The binder, a nanobody, covers one face of a helix, a neighbouring strand and nearby loops on a Streptomyces type II toxin-antitoxin system toxin of the RelE/ParE family. The surface mixes small hydrophobic side chains with acidic ones. All structures and binding effects described here come from computation, and none has been measured.

The target, which may be one domain of the toxin: MTGWEFEYDGHALASWSALPAEQRLHLDGIAARLVAAAEVKYPDDPEYGDPGVSALLQVAETPWVVSYQLHRPRRRVYIVQILGPSA

The starting nanobody: DVQLQASGGGSVQAGGSLRLSCVASQNISNFVLLGWYRQVPGSQRERVALIFDDNLIYAGSVEGRFTISRDNAKNSIYLQMNNLKPEDSAVYYCRARGVHAYWGQGTQVTVSS

Co-folded model of the target and the binder:
């Protein structure tokens, strides 16, 4: 039962963990929308020879800028950096 | 914790119709993504039909034959399957995603020629 999920990775996990609950919920909502979009866009595994790992991507939803990477073979959105007023 | 209960599967001859239902234990308006996947033995689950941001998204193989819908008052999503083909035979699983994602237990659809 492997589906798309998101994870806060490295520095982003530390940043997220230090935030108040309200801000963590906001970021989790952003992450949920990112992983849902990936599930819609990539229903299949990448073609043979394609590692299926994106460049670093960003989304802005005030007050946050979220940096993330798509990993299609693992079906993961990795949140790698969070920038905002408390981060 | 969210539970998803899928039903409505069965056996039908090619060209027939079935309607699948999936009832959630929580308010489905809380999910950003709702839909149906299917799986045949030996293959990965494949997308069939999704509701995402008020958009309905269908796999090419089912477009024009299947219709996904939702009823928030009944915490339910549906898949109307018309003009069924033998290649539509699979276990159909409902899917709900918010911050966490959930699968139903599946319902078998068998289409004979």
């Amino acid at each position: 039962m492997t589906g798309w999920e998101f994870e806060y990775d490295g520095h982003a996990l530390a940043s997220w963990s230090a935030l108040p609950a309200e801000q963590r919920l906001h970021l989790d909502g952003i992450a949920a929308r990112l992983v849902a979009a990936a599930e819609v866009k990539y229903p299949d595994d990448p073609e043979y020879g394609d590692p299926g790992v994106s460049a670093l991507l960003q989304v802005a939803e005030t007050p946050w800028v979220v940096s993330y990477q798509l990993h299609r073979p693992r079906r993961r959105v990795y949140i790698v950096q969070i920038l905002g007023p408390s981060a | 914790d969210v539970q998803l209960q899928a039903s409505g599967g069965g056996s039908v001859q090619a060209g027939g119709s079935l309607r699948l239902s999936c009832v959630a234990s929580q308010n489905i308006s809380n999910f950003v993504l709702l839909g149906w996947y299917r799986q045949v033995p030996g293959s990965q689950r494949e997308r069939v039909a999704l509701i995402f941001d008020d958009n309905l998204i269908y796999a090419g193989s089912v477009e024009g034959r299947f219709t996904i819908s939702r009823d928030n008052a009944k915490n339910s999503i549906y898949l109307q399957m018309n003009n069924l083909k033998p290649e539509d035979s699979a276990v159909y699983y409902c899917r709900a995603r918010g911050v966490h994602a959930y699968w139903g237990q599946g319902t078998q659809v068998t289409v004979s020629s």

Residues are numbered sequentially along each chain, without an antibody numbering scheme. Every mutation is in the binder, and each variant is compared with the working design, the best one so far.

## Aspartate at 95

What does R95D do? In the binder's CDR3, Arg95 forms a salt bridge with target Glu39 and a hydrogen bond to the backbone of target Trp4.

The mutation is predicted to weaken binding greatly, and the starting design stays. The variant cannot be placed reliably on the target, probably because a negative charge now faces Glu39.

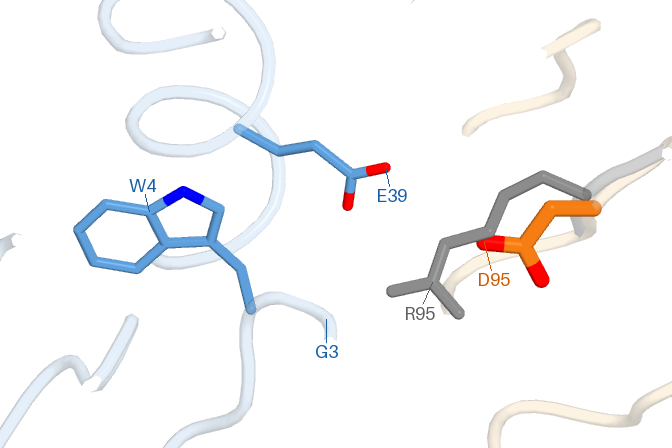
R95D, laid onto the earlier design's pose, with the old side chain gray, the new one orange and target Gly3, Trp4 and Glu39 blue. The close-ups each come from a single predicted structure, whose polar contacts are dashed; the discussion ignores those that don't recur across predictions.

## Phenylalanine at 33, proline at 99

How does L33F/V99P fare? Binder Leu33, in CDR1, rests against target Ala36 and Glu39, while Val99, in CDR3, meets target Phe6 and Asp28.

It is a far poorer predicted binder, with no dependable binding position, and is dropped. The ring may crowd the helix, or proline may distort CDR3; the pair does not separate these possibilities.

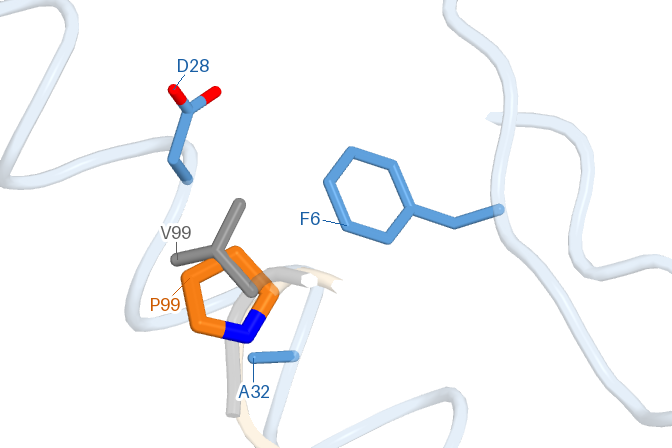
V99P, laid onto the earlier design's pose, near target Phe6, Asp28 and Ala32.

## Lysines at 95 and 97

Can R95K/R97K stand in for two CDR3 arginines? Both bond to the target's Trp4 backbone and Glu39. Arg97 also forms a salt bridge with target Glu5 and lies against Val35 and Ala36.

The modelled interface deteriorates sharply, leaving no trustworthy arrangement, so the arginines stay. Charge alone seems insufficient at one or both positions: lysine lacks the flat guanidinium group that lets arginine bond to several partners at once.

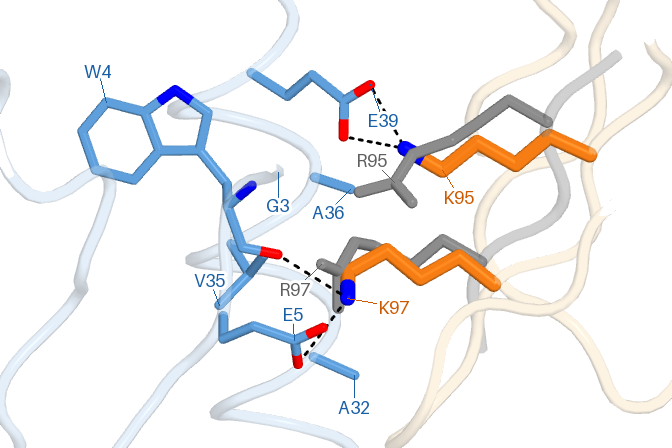
R95K/R97K with target Trp4, Glu5, Val35, Ala36 and Glu39.

## Leucine at 95

What happens when R95L puts a hydrocarbon in place of the arginine bonded to target Trp4 and Glu39?

The variant is a poorer predicted binder and is set aside. Leu95 makes no lasting contact, and target Ala36 loses binder Arg97 while gaining binder Val32. Leucine offers Glu39 no polar partner, which likely explains the cost.

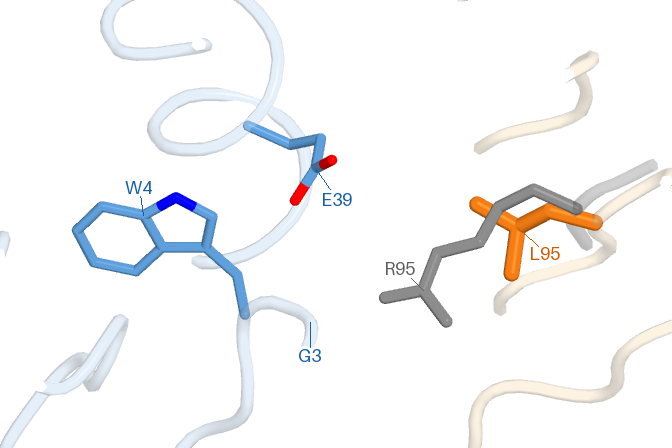
R95L beside target Gly3, Trp4 and Glu39.

## Serine at 99

How does V99S affect the spot where binder Val99 sits against target Phe6 and Asp28?

It is predicted to weaken binding, so valine remains. Ser99 only grazes target Glu5, Phe6, Asp28 and Ala32. A small polar group probably covers the Phe6 ring less well than valine's methyl groups.

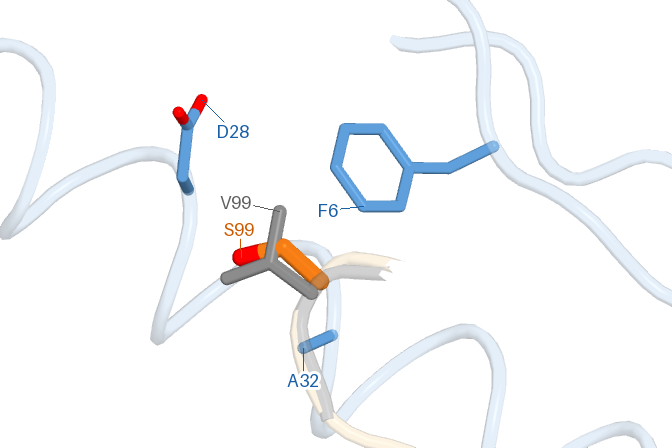
V99S near target Phe6, Asp28 and Ala32.

## Histidine at 95

What follows when R95H replaces the arginine linking target Glu39 and the Trp4 backbone with a shorter ring?

The modelled interface improves, and this variant becomes the working design. His95 hydrogen-bonds to Glu39, without the salt bridge or the bond to Trp4. A polar partner for Glu39 appears sufficient here, though the contacts do not explain the gain over arginine.

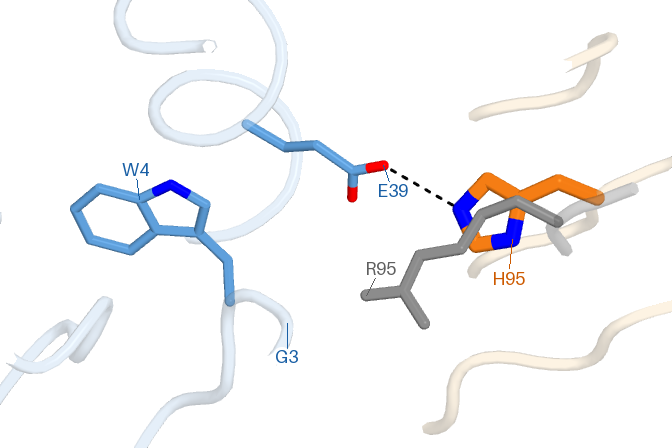
R95H with target Gly3, Trp4 and Glu39.

## Glutamine at 52

What is the effect of F52Q? In the binder's CDR2, Phe52 covers Ala36, Ala37 and Val40 on the target helix.

Predicted binding is essentially unchanged, and Phe52 is retained. Gln52 merely brushes those residues. Elsewhere, binder Gln44 gains a hydrogen bond to target Asp45, and binder Arg45 meets target Met1; these framework contacts may offset the lost packing.

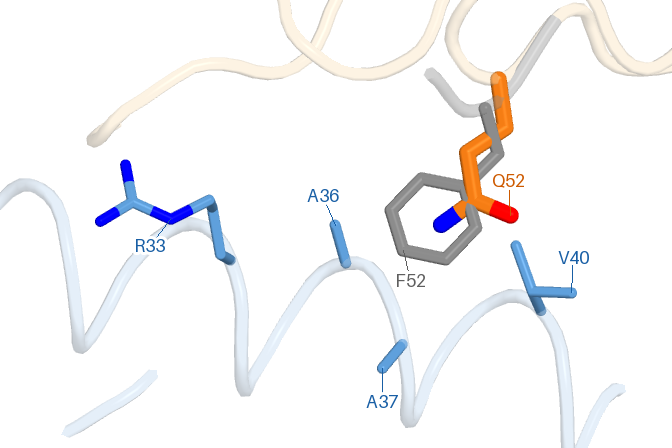
F52Q over target Arg33, Ala36, Ala37 and Val40.

## Threonine at 97, leucine at 99

How does R97T/V99L turn out? Binder Arg97 reaches target Trp4, Glu5, Val35, Ala36 and Glu39, and Val99 touches target Phe6 and Asp28.

This is a much poorer predicted binder and goes no further. Leu99 keeps valine's partners, but Thr97 holds only Val35 and a hydrogen bond to Glu39. New contacts from binder Val32 to target Ala32 and Ala36, and from binder Arg45 to target Met1, do not make up the difference. The lost arginine bonds are a plausible cause, although neither mutation is isolated.

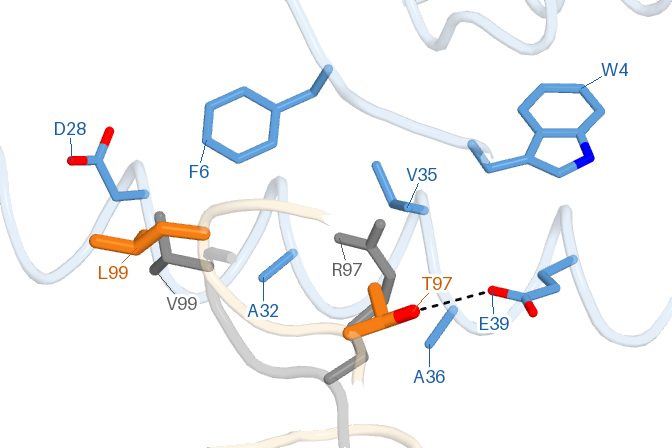
R97T/V99L among target Trp4, Phe6, Asp28, Val35, Ala36 and Glu39.

## Asparagine at 97

What does R97N do on its own to the position that bridges target Glu5 and Glu39 and bonds to the Trp4 backbone?

It is predicted to weaken binding severely, and Arg97 stays. No reliable complex emerges. Asparagine can form hydrogen bonds, but is presumably too short to join strand and helix, and it has no charge for the glutamates.

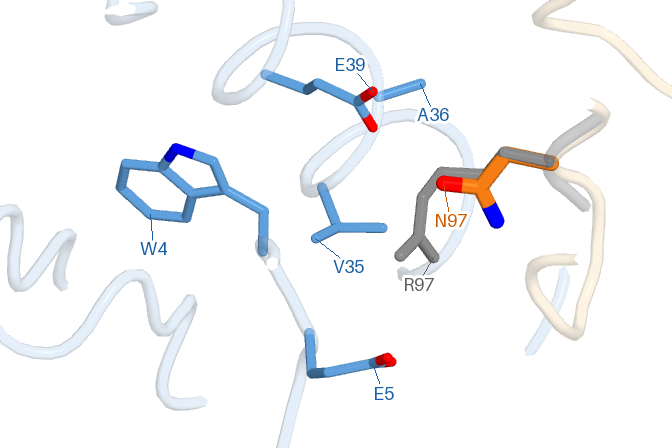
R97N, laid onto the earlier design's pose, with target Trp4, Glu5, Val35, Ala36 and Glu39.

## Glutamate at 53

Does D53E matter, given that binder Asp53, in CDR2, has no consistent contact with the target?

The variant is a better predicted binder, and the working design now carries R95H/D53E. Glu53 just reaches target Arg33. The extra methylene may bring its negative charge nearer that arginine, but no salt bridge is seen, so the explanation is tentative.

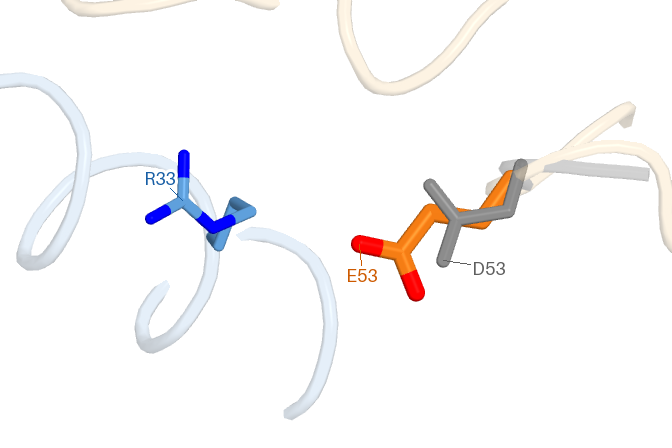
D53E near target Arg33.

## Lysine at 95

What changes with H95K, where binder His95 lies against target Glu39 and hydrogen-bonds to it?

The modelled interface is about as good as before, and histidine is kept. Lys95 forms a salt bridge with Glu39, while binder Arg97 loses its own bridge to that residue and its contact with target Ala36. Gain and loss may cancel. Lysine's acceptability here suggests that R97K was the main problem in R95K/R97K.

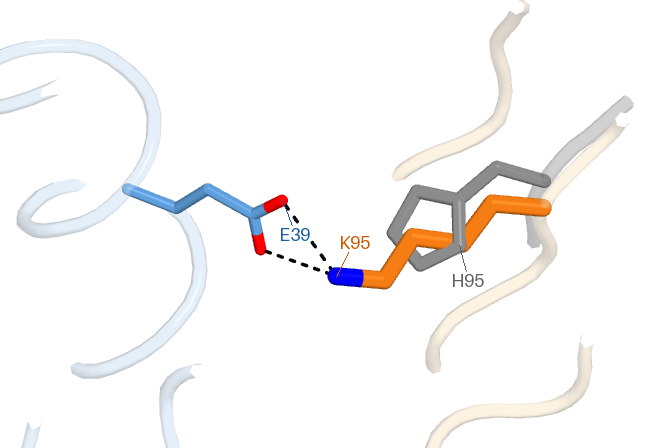
H95K beside target Glu39.

## Glutamate at 33

How does the target respond to L33E, at the CDR1 leucine that touches its Ala36 and Glu39?

The modelled interface deteriorates greatly, with no credible placement of the binder, and Leu33 stays. The mutation likely both removes hydrophobic packing and sets a repelling carboxylate next to Glu39.

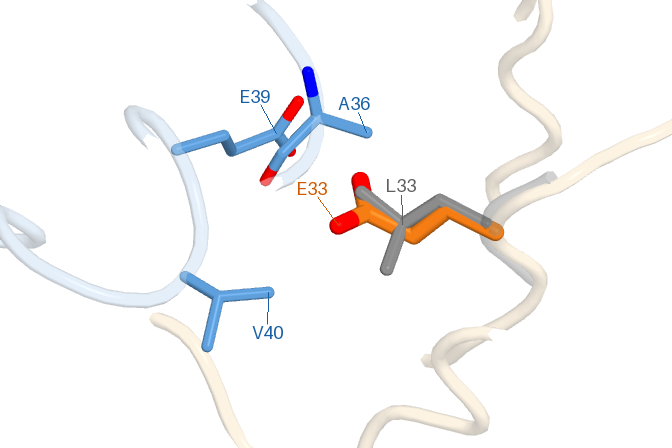
L33E, laid onto the earlier design's pose, near target Ala36, Glu39 and Val40.

## Arginine at 98

What comes of G98R, at a CDR3 glycine that only skims target Ala32?

Predicted binding stays about level, and the mutation is not adopted. Arg98 likewise has only a glancing contact with Ala32, though the backbone of binder Ala101 gains a hydrogen bond to target Glu5. The position seems to have room for a long side chain without offering it a partner.

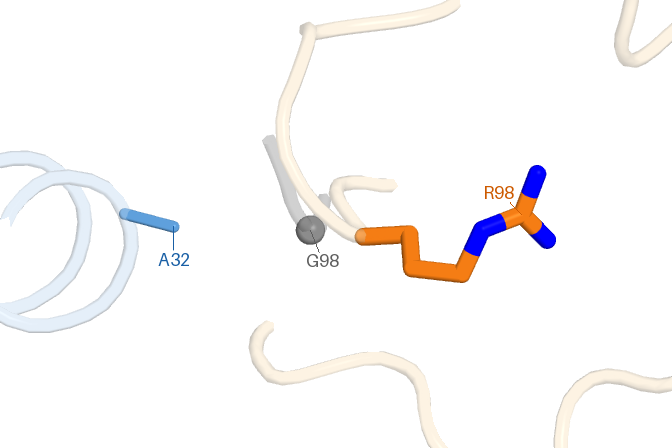
G98R near target Ala32.

## Valine at 52

How does F52V fare in place of the ring covering target Ala36, Ala37 and Val40?

It is predicted to weaken binding substantially, so Phe52 remains. The variant has no well-defined position on the target. Since glutamine was tolerated, loss of the ring is unlikely to be the whole reason; valine may be too short, or its branching near the backbone may disturb CDR2.

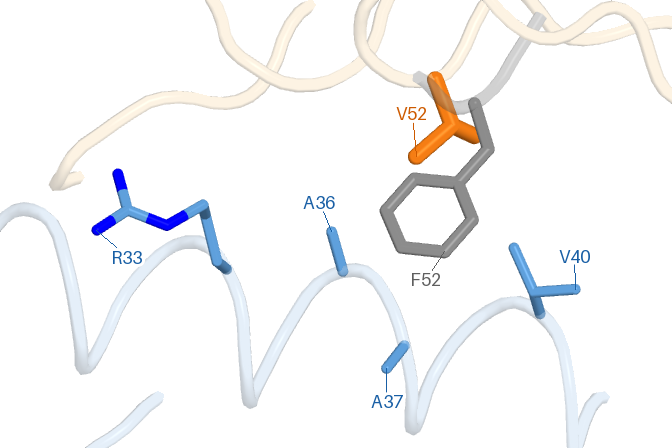
F52V, laid onto the earlier design's pose, with target Arg33, Ala36, Ala37 and Val40.

## Valines at 33 and 97

What does L33V/R97V do? Binder Leu33 touches target Ala36 and Glu39, and Arg97 links those residues to target Trp4, Glu5 and Val35.

The result is a far poorer predicted binder that cannot be positioned with confidence, and it is discarded. Given R97N, losing the arginine could account for this, but the effect of L33V alone is unknown.

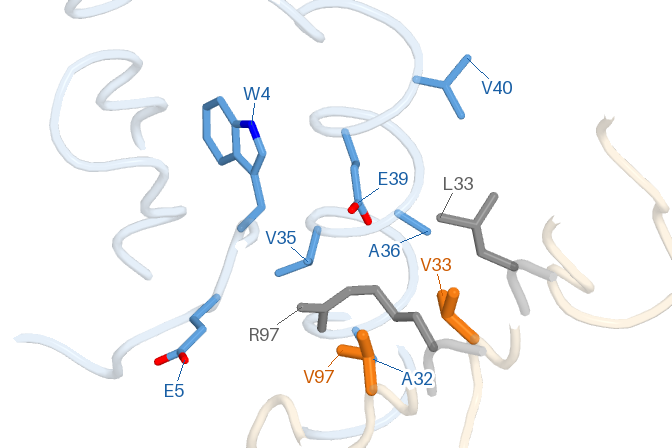
L33V/R97V with target Trp4, Glu5, Val35, Ala36, Glu39 and Val40.

## Leucine at 52

And how does F52L compare with the phenylalanine lying over target Ala36, Ala37 and Val40?

The modelled interface holds roughly steady, and the working design is unchanged. Leu52 keeps Ala36 and Val40, and binder Leu33 now also touches Val40. Leucine, glutamine and phenylalanine all extend further than valine and are unbranched at the first side-chain carbon, so reach or shape may count for more than aromaticity.

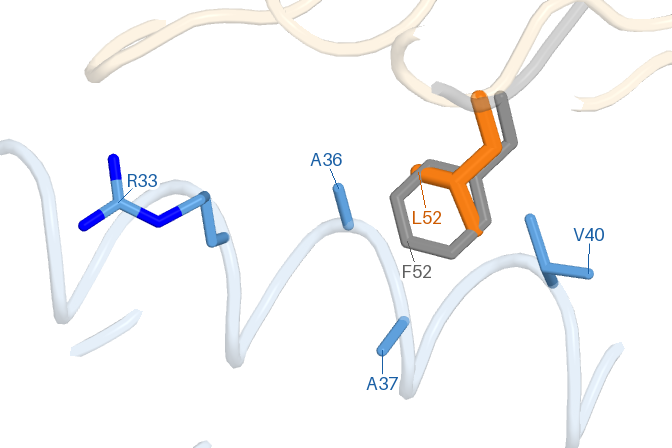
F52L over target Arg33, Ala36, Ala37 and Val40.

## Arginines at 95 and 98

What happens with H95R/G98R? Binder His95 touches and hydrogen-bonds to target Glu39, while Gly98 lightly brushes target Ala32.

The pair is predicted to strengthen binding and joins the working design. Arg95 regains its salt bridge with Glu39 and its bond to the target's Trp4 backbone, while Arg98 still only skims Ala32. Binder His100 gains a hydrogen bond to target Glu5, binder Val32 and Arg97 settle against target Ala32, and Arg97 leaves Ala36. G98R alone made little difference, and histidine earlier outdid arginine at 95, so the benefit may depend on the combination, perhaps through a reseated CDR3.

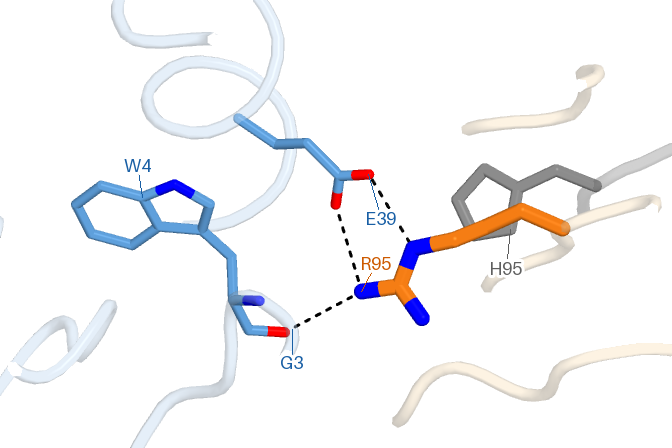
H95R with target Gly3, Trp4 and Glu39.

## The resulting design

This last variant is the best overall and a far better predicted binder than the starting design. With position 95 back to arginine, it differs from the start only by D53E/G98R, and its interface is modelled with confidence.

Its sequence: DVQLQASGGGSVQAGGSLRLSCVASQNISNFVLLGWYRQVPGSQRERVALIFEDNLIYAGSVEGRFTISRDNAKNSIYLQMNNLKPEDSAVYYCRARRVHAYWGQGTQVTVSS

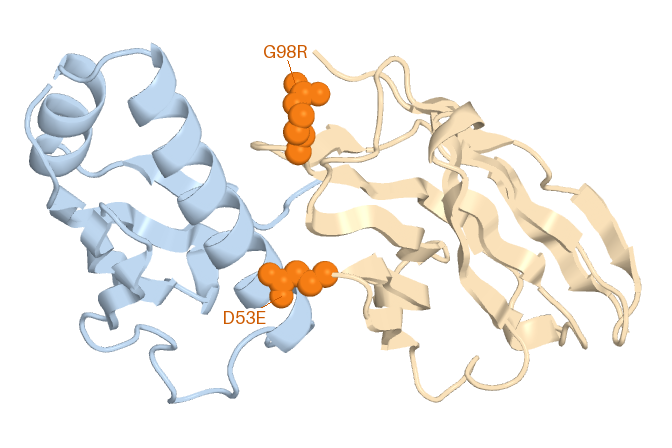
The whole final complex, with the target pale blue, the binder pale orange and the side chains that differ from the start as orange spheres.

## What this target wants

The predictions favor a binder that supplies partners for target Glu39 and Glu5. Binder Arg97 bridges both and bonds to the target's Trp4 backbone, and every variant replacing it is a much poorer predicted binder. Position 95 suits a hydrogen-bond donor for Glu39, whether arginine, histidine or lysine, with the preference apparently depending on the surrounding residues. Binder Tyr37 also bonds to Glu39, and His100 and the Ala101 backbone to Glu5, although these positions are not varied.

Around this polar centre, the predictions favor leucine at 33 against the target helix, valine at 99 against target Phe6, and phenylalanine at 52 over target Ala36, Ala37 and Val40, where leucine or glutamine does about as well. At the edge, they favor glutamate at 53 near target Arg33, and arginine at 98 when paired with Arg95.

The changes to avoid, by these predictions, are acidic residues facing Glu39 from 33 or 95, leucine at 95, valine at 52, serine at 99 and any loss of Arg97.